The target is chemotaxis protein CheX from Bacillaceae.

Target sequence: MTTDAQKRTEAVTYLLNGTLTSIQNVIPMNLNIQKPNDLKQDPIIKFGVLIGITGDIKGKLILSAQSSVFSSIGESMYGMKLEGEMLTSFSGELGNMIAGGISTINDSNDLETNITAPTIMEGNTTIKGYEKAIQLNVEVEDKGEIEVYLLLD

Starting minibinder sequence: NEIEKNDPKVKIRRFGRNTFPFLLAIYKIGKEFGMSEEEVDELIQEAAKENPEDTEEYKEMLLELLEERLGFSKELLKKILKFADEVLEELNQ

Computed backbone of the complex, before any changes:
């Protein structure tokens, strides 16, 4: 089938490869990126950020981690401890930077995409309404783990 | 895609693209002109009490509170922020 199934496989491949490259370019720390897996159940987000990707490739990027992991990344980037509203806002900016990197990579492949403003989720939030989702776990040195979700409609 | 809240304590926040760089600039200006970290954090939290999902309203409230604390006009604060952005762009080449 060179139709919908093949197009979805191509979209997943672009999103996955773009995400892997962008995460490594954006986060100035040592990362151990684990093999992607299909989701078995809806994600439950305790602290995370959601960015929409629209255009030639459509999907959503979700970064989920303990807030301390986001704080460690922010401290590496800006040399200061981030808490409260600064941490919440930084977490959204981290999502912006990663999703923006994906968009830049898509542009280099002649694919036109845009990103949405970040949505920050704090507390137990369940994500629903997707057709396909991939989970990618990223260990950030000894600071903890980011669960990365790629959702497609 | 839908977000389902599992707990009434769940918080969903939306920020505009440039919110964090703006907060960082507010933080640095406050510190430069004598505010403690705690005073700047209080200012940021106070602004968040009033519809923080509207990024432009949030930024305007931050400027208003910083004006009250430091005695600079909003117009002067906006010029300082704009000049700082221009200098950073030149240094990054």
């Amino acid at each position: 089938m060179t139709t919908d199934a093949q197009k979805r496989t191509e979209a997943v491949t672009y999103l996955l490869n773009g995400t892997l490259t962008s995460i490594q370019n954006v986060i100035p720390m040592n990362l151990n990126i684990q093999k992607p897996n299909d989701l078995k159940q809806d994600p439950i987000i305790k602290f995370g950020v959601l960015i929409g990707i629209t255009g030639d490739i459509k999907g959503k990027l979700i970064l989920s981690a303990q807030s301390s992991v986001f704080s460690s990344i922010g401290e590496s980037m800006y040399g200061m401890k981030l808490e409260g509203e600064m941490l919440t806002s930084f977490s959204g900016e981290l999502g912006n930077m990663i999703a923006g990197g994906i968009s830049t990579i898509n542009d280099s492949n002649d694919l036109e995409t845009n990103i949405t403003a970040p949505t920050i989720m704090e507390g137990n939030t369940t994500i629903k309404g997707y057709e396909k989702a991939i989970q990618l776990n990223v260990e950030v040195e000894d600071k903890g783990e980011i669960e990365v979700y790629l959702l497609l409609d | 895609n839908e977000i389902e809240k599992n707990d009434p304590k769940v918080k969903i926040r939306r920020f505009g693209r440039n919110t964090f760089p703006f907060l960082l600039a507010i933080y640095k200006i406050g510190k430069e002109f004598g505010m403690s970290e705690e005073e700047v954090d209080e200012l940021i939290q106070e602004a968040a009490k009033e519809n923080p999902e509207d990024t432009e309203e949030y930024k305007e409230m931050l400027l208003e509170l910083l004006e009250e604390r430091l005695g600079f006009s909003k117009e002067l604060l906006k010029k300082i922020l704009k000049f700082a952005d221009e200098v950073l762009e030149e240094l990054n080449q």

Every structure and binding effect described here is a computational prediction, not a measurement.

Problem: A binder mutant changes valine 10 to alanine, isoleucine 12 to valine and leucine 91 to isoleucine. Is it predicted to outperform the starting sequence in binding CheX?

Solution: Yes, it is, and it becomes the parent sequence, on which further mutations are made. In the binder's fourth helix, Ile91 rests against target Glu93 and Met97, whereas leucine has no lasting contact. Loop residue Ala10 keeps target Gly123 but leaves Asn124, and strand position 12 remains peripheral. The new helix packing may help, but no mutation is tested alone.

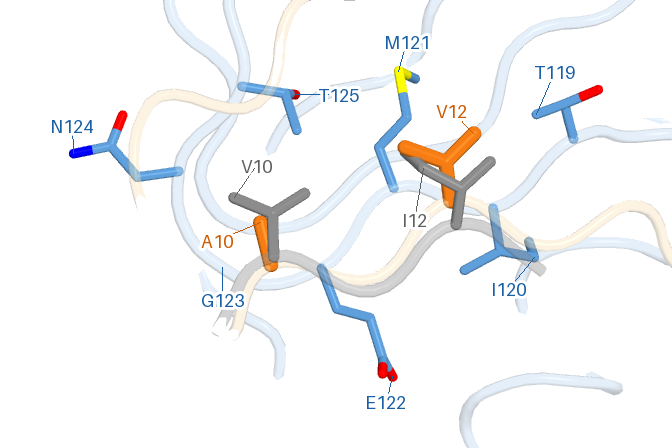
Valine 10 to alanine and isoleucine 12 to valine beside target Thr119 to Thr125, with old side chains gray, new ones orange and target residues blue. Here and below, any dashes link polar atoms that lie close in one sampled model; the discussion ignores those that don't recur across predictions.

Problem: Is binding gained or reduced with phenylalanine 20 to glutamate, leucine 23 to tyrosine and isoleucine 44 to leucine?

Solution: Greatly reduced, in the prediction. In the parent's first helix, Phe20 nestles among target Tyr78, Leu82, Ser89, Phe90 and Glu93. A carboxylate probably suits this partly oily, partly acidic site poorly, but the mutant cannot be placed reliably, so its contacts are unknown.

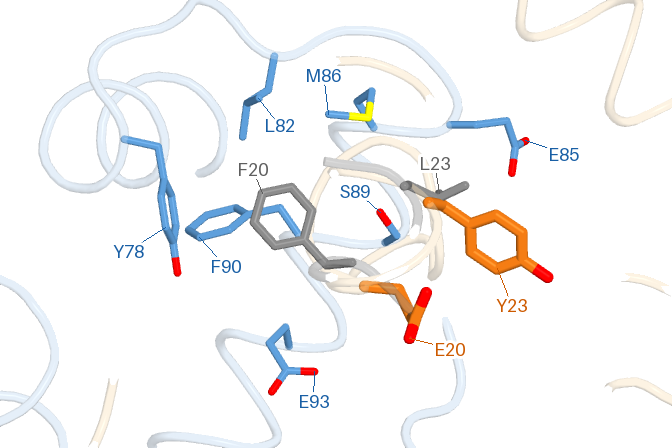
Phenylalanine 20 to glutamate and leucine 23 to tyrosine, laid onto the parent's pose near target Tyr78, Met86 and Phe90.

Problem: Does changing glutamate 4 to lysine and phenylalanine 15 to glutamine strengthen binding?

Solution: Yes, predicted binding strengthens, and both mutations join the parent sequence. In a binder loop, Gln15 gives up phenylalanine's contact with target Thr88 but hydrogen bonds to the Ser89 backbone. On the first strand, Lys4 keeps the backbone bond to target Thr126 while losing the salt bridge to Lys128. The amide's new bond may outweigh that loss.

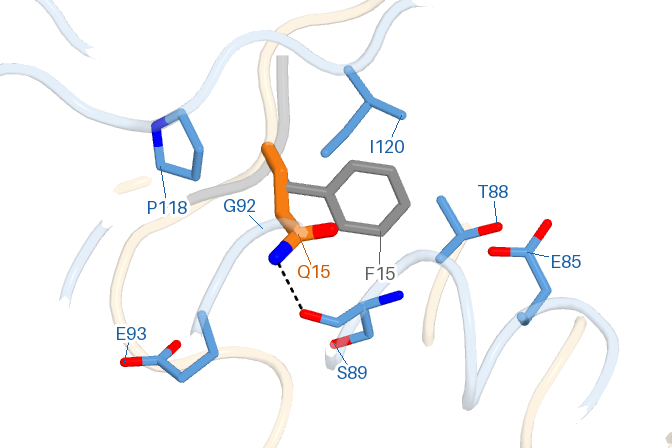
Phenylalanine 15 to glutamine near target Thr88, Ser89 and Pro118.

Problem: Relative to the parent sequence, is a mutant with glutamate 2 to valine, lysine 11 to phenylalanine, arginine 13 to histidine and isoleucine 44 to leucine a tighter or looser binder?

Solution: Much looser, as modelled. On the binder's second strand, Arg13 forms a salt bridge with target Glu85 that the shorter, mostly neutral histidine lacks. This is a plausible cost, despite new packing of Val2, Phe11 and Leu44 against target Lys60, Glu122 and Glu85, respectively.

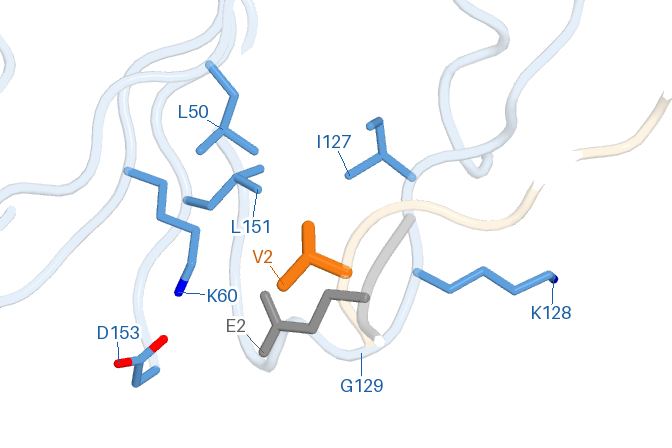
Glutamate 2 to valine near target Lys60 and Lys128.

Problem: Is the effect of alanine 10 to valine with phenylalanine 20 to leucine enhancing, neutral or detrimental?

Solution: Strongly detrimental to computed affinity, with no dependable bound structure. The starting binder accommodates Val10, so suspicion falls on position 20. Leucine is hydrophobic, but may not replace a broad ring against target Tyr78 and Phe90.

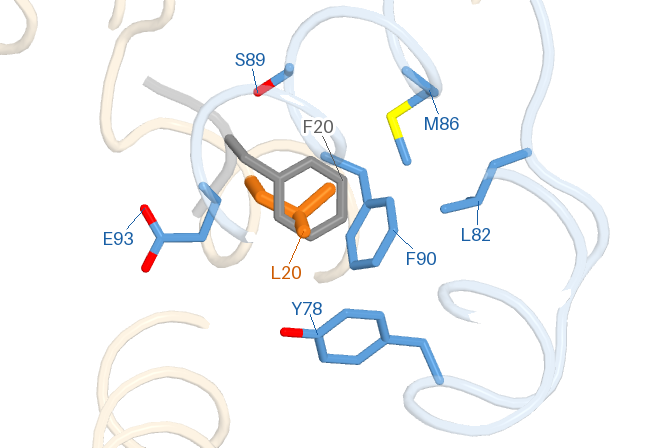
Phenylalanine 20 to leucine near target Tyr78, Leu82 and Phe90.

Problem: Does a mutant with glutamate 2 to aspartate, arginine 14 to valine, asparagine 18 to glycine and glutamine 45 to aspartate outperform the parent sequence?

Solution: Yes, it is predicted to bind better, and it becomes the parent sequence. Near the binder's tip, Asp2 adds a salt bridge to target Lys60 while holding on to Lys128. Val14 loses arginine's packing against target Ala117, and binder positions 18 and 45 only graze the surface. The shorter acid may place its charge better, though its contribution is not isolated.

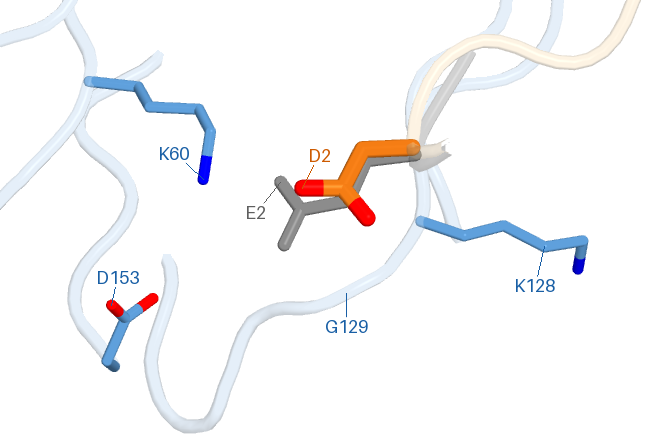
Glutamate 2 to aspartate near target Lys60 and Lys128.

Problem: Is binding gained or reduced with arginine 17 to proline and leucine 23 to glutamine?

Solution: Neither; predicted binding is about unchanged, and the parent sequence stays. In the first helix, Gln23 keeps target Met86 and trades packing against Glu85 for a hydrogen bond to Ser89. Binder loop position 17 has little contact to lose. Binder Ile91 disengages, so gains and losses may cancel.

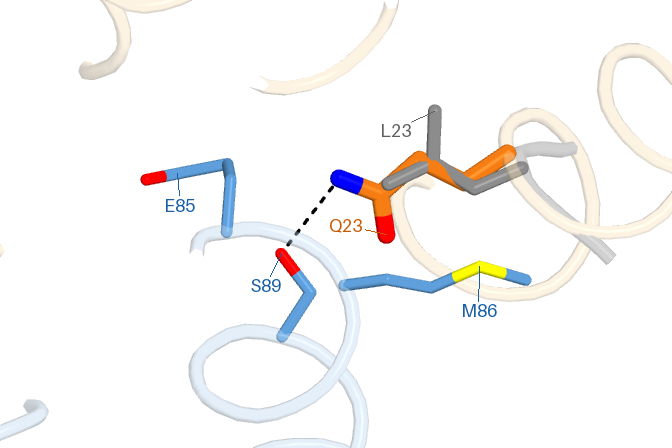
Leucine 23 to glutamine near target Glu85, Met86 and Ser89.

Problem: Does changing aspartate 2 to tyrosine, lysine 11 to leucine, arginine 13 to methionine and leucine 23 to tryptophan strengthen binding?

Solution: No, modelled binding gets far weaker. Binder positions 2 and 13 keep their backbone bonds but lose their salt bridges to target Lys60 and Glu85. Trp23 spreads onto target Ser89, yet extra bulk apparently cannot replace paired charges.

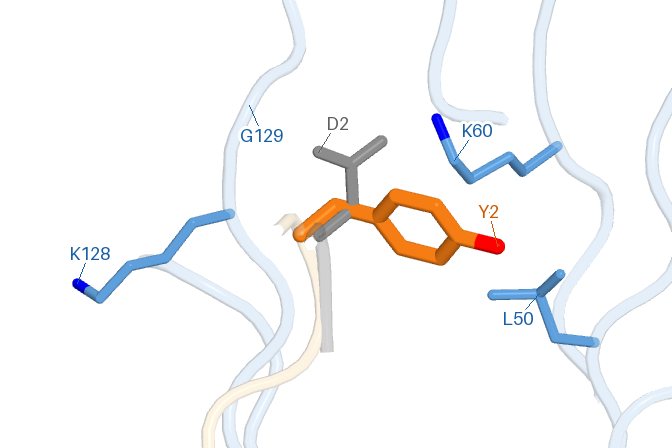
Aspartate 2 to tyrosine near target Lys60 and Lys128.

Problem: Is a mutant with lysine 4 to glutamate, glutamine 15 to serine and alanine 84 to glycine a tighter or looser binder than the parent sequence?

Solution: Looser, by prediction. Ser15 seems too short to keep glutamine's packing and hydrogen bond with target Ser89. Glu4 touches target Lys128 without restoring the salt bridge. Gly84, like the alanine before it, makes no lasting contact, but could destabilize the binder's fourth helix.

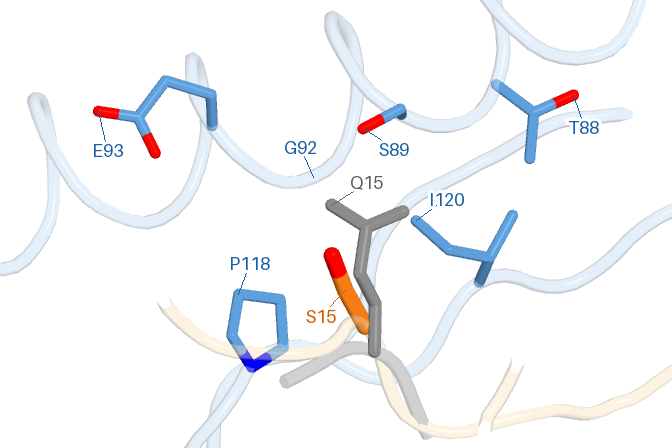
Glutamine 15 to serine near target Ser89 and Pro118.

Problem: How do glutamine 15 to threonine, leucine 23 to aspartate and isoleucine 44 to leucine together classify: enhancing, neutral or detrimental?

Solution: Highly detrimental to predicted affinity. Thr15 meets target Ile120 but lets go of Ser89. Asp23 bonds to target Ser89 while abandoning leucine's packing against Glu85 and Met86, and its charge may be unwelcome there. Leu44, in the second helix, adds contact with target Met86 without rescuing the mutant.

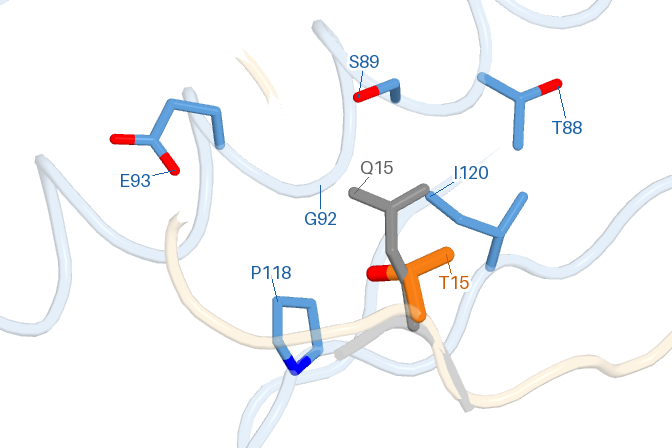
Glutamine 15 to threonine near target Ser89 and Ile120.

Problem: Does a mutant with alanine 10 to glycine, lysine 11 to arginine and threonine 19 to glycine outperform the parent sequence?

Solution: No, it is expected to underperform by a wide margin. Gly10 and Gly19 largely lose the packing against target Gly123 and Ser89, respectively, and may make the binder's loop and first helix floppier. A new salt bridge from Arg11 to target Glu85 apparently cannot compensate.

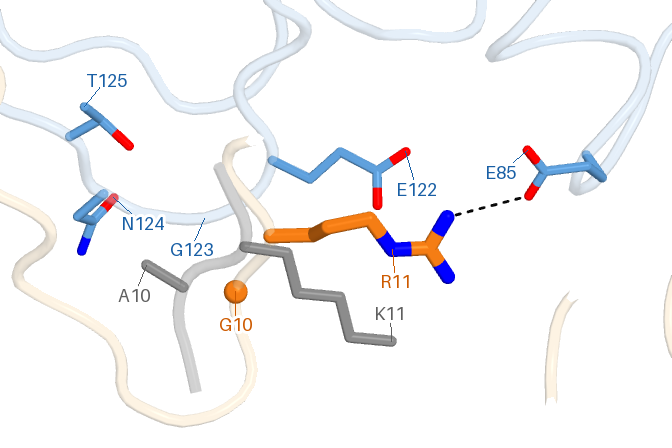
Lysine 11 to arginine and alanine 10 to glycine near target Glu85, Glu122 and Gly123.

Problem: Is binding gained or reduced with lysine 11 to glutamate, valine 14 to threonine and glycine 18 to isoleucine?

Solution: Sharply reduced, as computed. Glu11 retains the backbone bond to target Glu122 but brings like charges together, which probably causes repulsion. Thr14 gains a hydrogen bond to target Thr119 and Ile18 only brushes the surface, while binder Gln15 and Thr19 lose their hold on target Ser89.

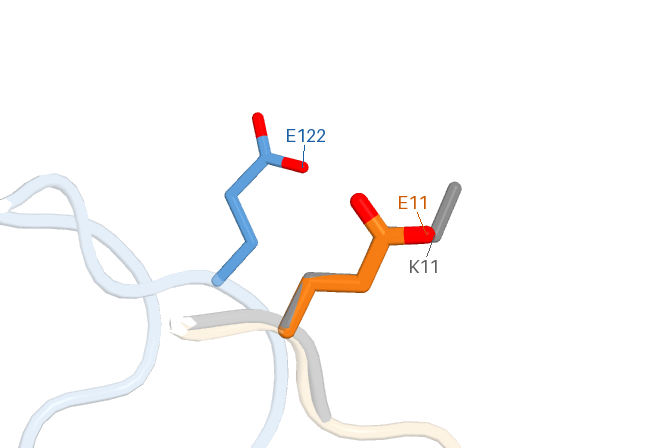
Lysine 11 to glutamate beside target Glu122.

Problem: Does changing arginine 17 to proline and aspartate 54 to methionine strengthen binding?

Solution: No, predicted binding stays about the same, and neither mutation is kept. Met54 reaches from a binder loop to target Glu85, a contact aspartate lacks, with no evident net benefit. Pro17 again sits clear of the target and appears tolerated.

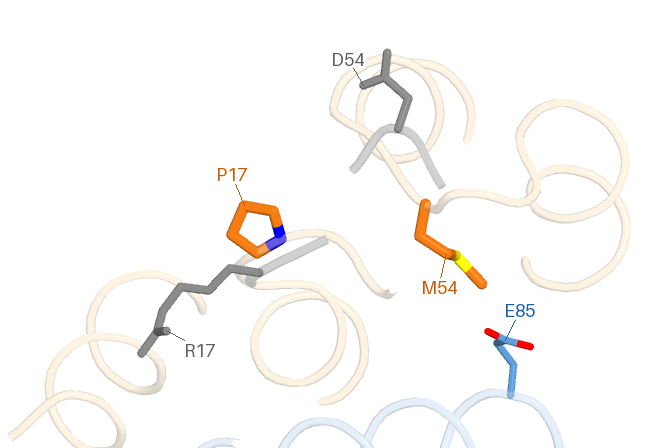
Aspartate 54 to methionine and arginine 17 to proline with target Glu85, the old binder laid onto the new pose.

Problem: Is a mutant with lysine 4 to tryptophan, tyrosine 27 to isoleucine and lysine 28 to valine a tighter or looser binder than the parent sequence?

Solution: Looser, in the model. Trp4 lies against target Leu50, Thr119, Thr125 and Ile127 but loses the backbone bond to Thr126. In the first helix, Ile27 drops tyrosine's contact with target Met80, and Val28 cannot make lysine's hydrogen bond to the target Tyr78 backbone. These losses seem to outweigh the added packing.

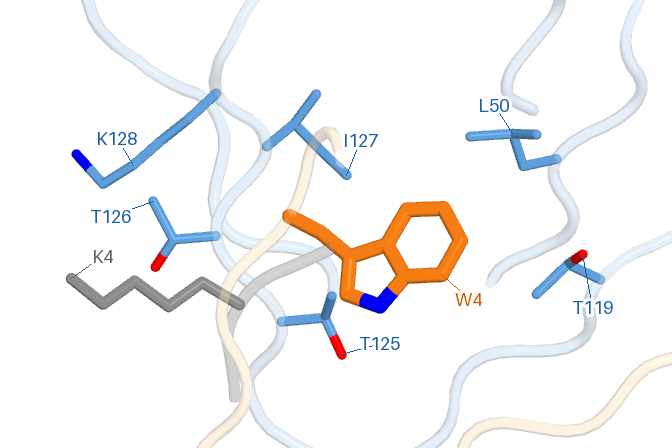
Lysine 4 to tryptophan near target Leu50, Thr126 and Ile127.

Problem: Is the effect of arginine 13 to glutamate with leucine 23 to glutamate enhancing, neutral or detrimental?

Solution: Severely detrimental to predicted affinity. Glu13 replaces the salt bridge to target Glu85 with likely repulsion. Glu23 exchanges packing against target Glu85 and Met86 for a hydrogen bond to Ser89, adding more negative charge beside an acidic helix.

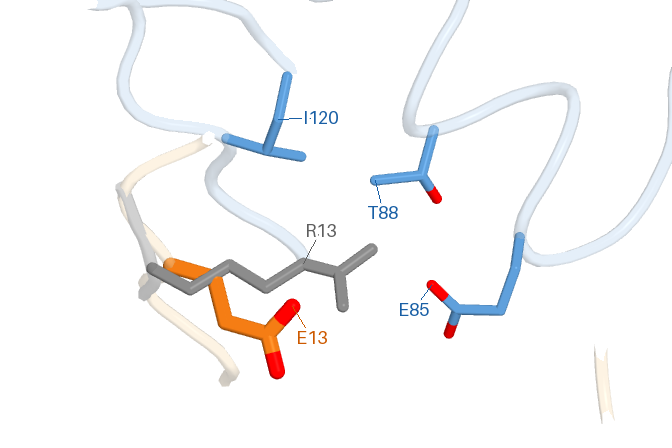
Arginine 13 to glutamate near target Glu85, Thr88 and Ile120.

The best design overall is the sixth mutant, which also carries the mutations of the first and third. It is predicted to bind far better than the starting sequence.

Final sequence: NDIKKNDPKAKVRVQGRGTFPFLLAIYKIGKEFGMSEEEVDELIDEAAKENPEDTEEYKEMLLELLEERLGFSKELLKKILKFADEVLEEINQ

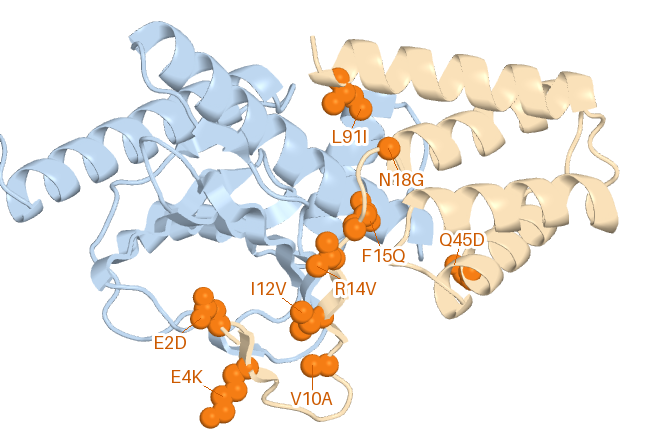
The whole final complex, with the target pale blue, the binder pale orange and side chains that differ from the start as orange spheres.

The predictions favor a binder whose positions 2, 4, 6, 11, 13 and 15 pair backbone to backbone along target Pro118 to Lys128. Side chain preferences are inferences, since every mutant combines mutations. The favored pattern has aspartate at binder position 2 for target Lys60, arginine at 13 for target Glu85, lysine at 11 beside target Glu122, and glutamine at 15 to reach the target Ser89 backbone.

On the binder's first helix, the predictions favor an aromatic Phe20 against target Tyr78 and Phe90, supported by binder Thr19, Tyr27 and Lys28. Binder position 23 suits a medium, uncharged side chain, leucine or glutamine, against target Met86. They disfavor acids at binder positions 11, 13, 20 and 23, glycine where a side chain packs, and hydrophobic bulk gained at the expense of salt bridges or backbone pairing.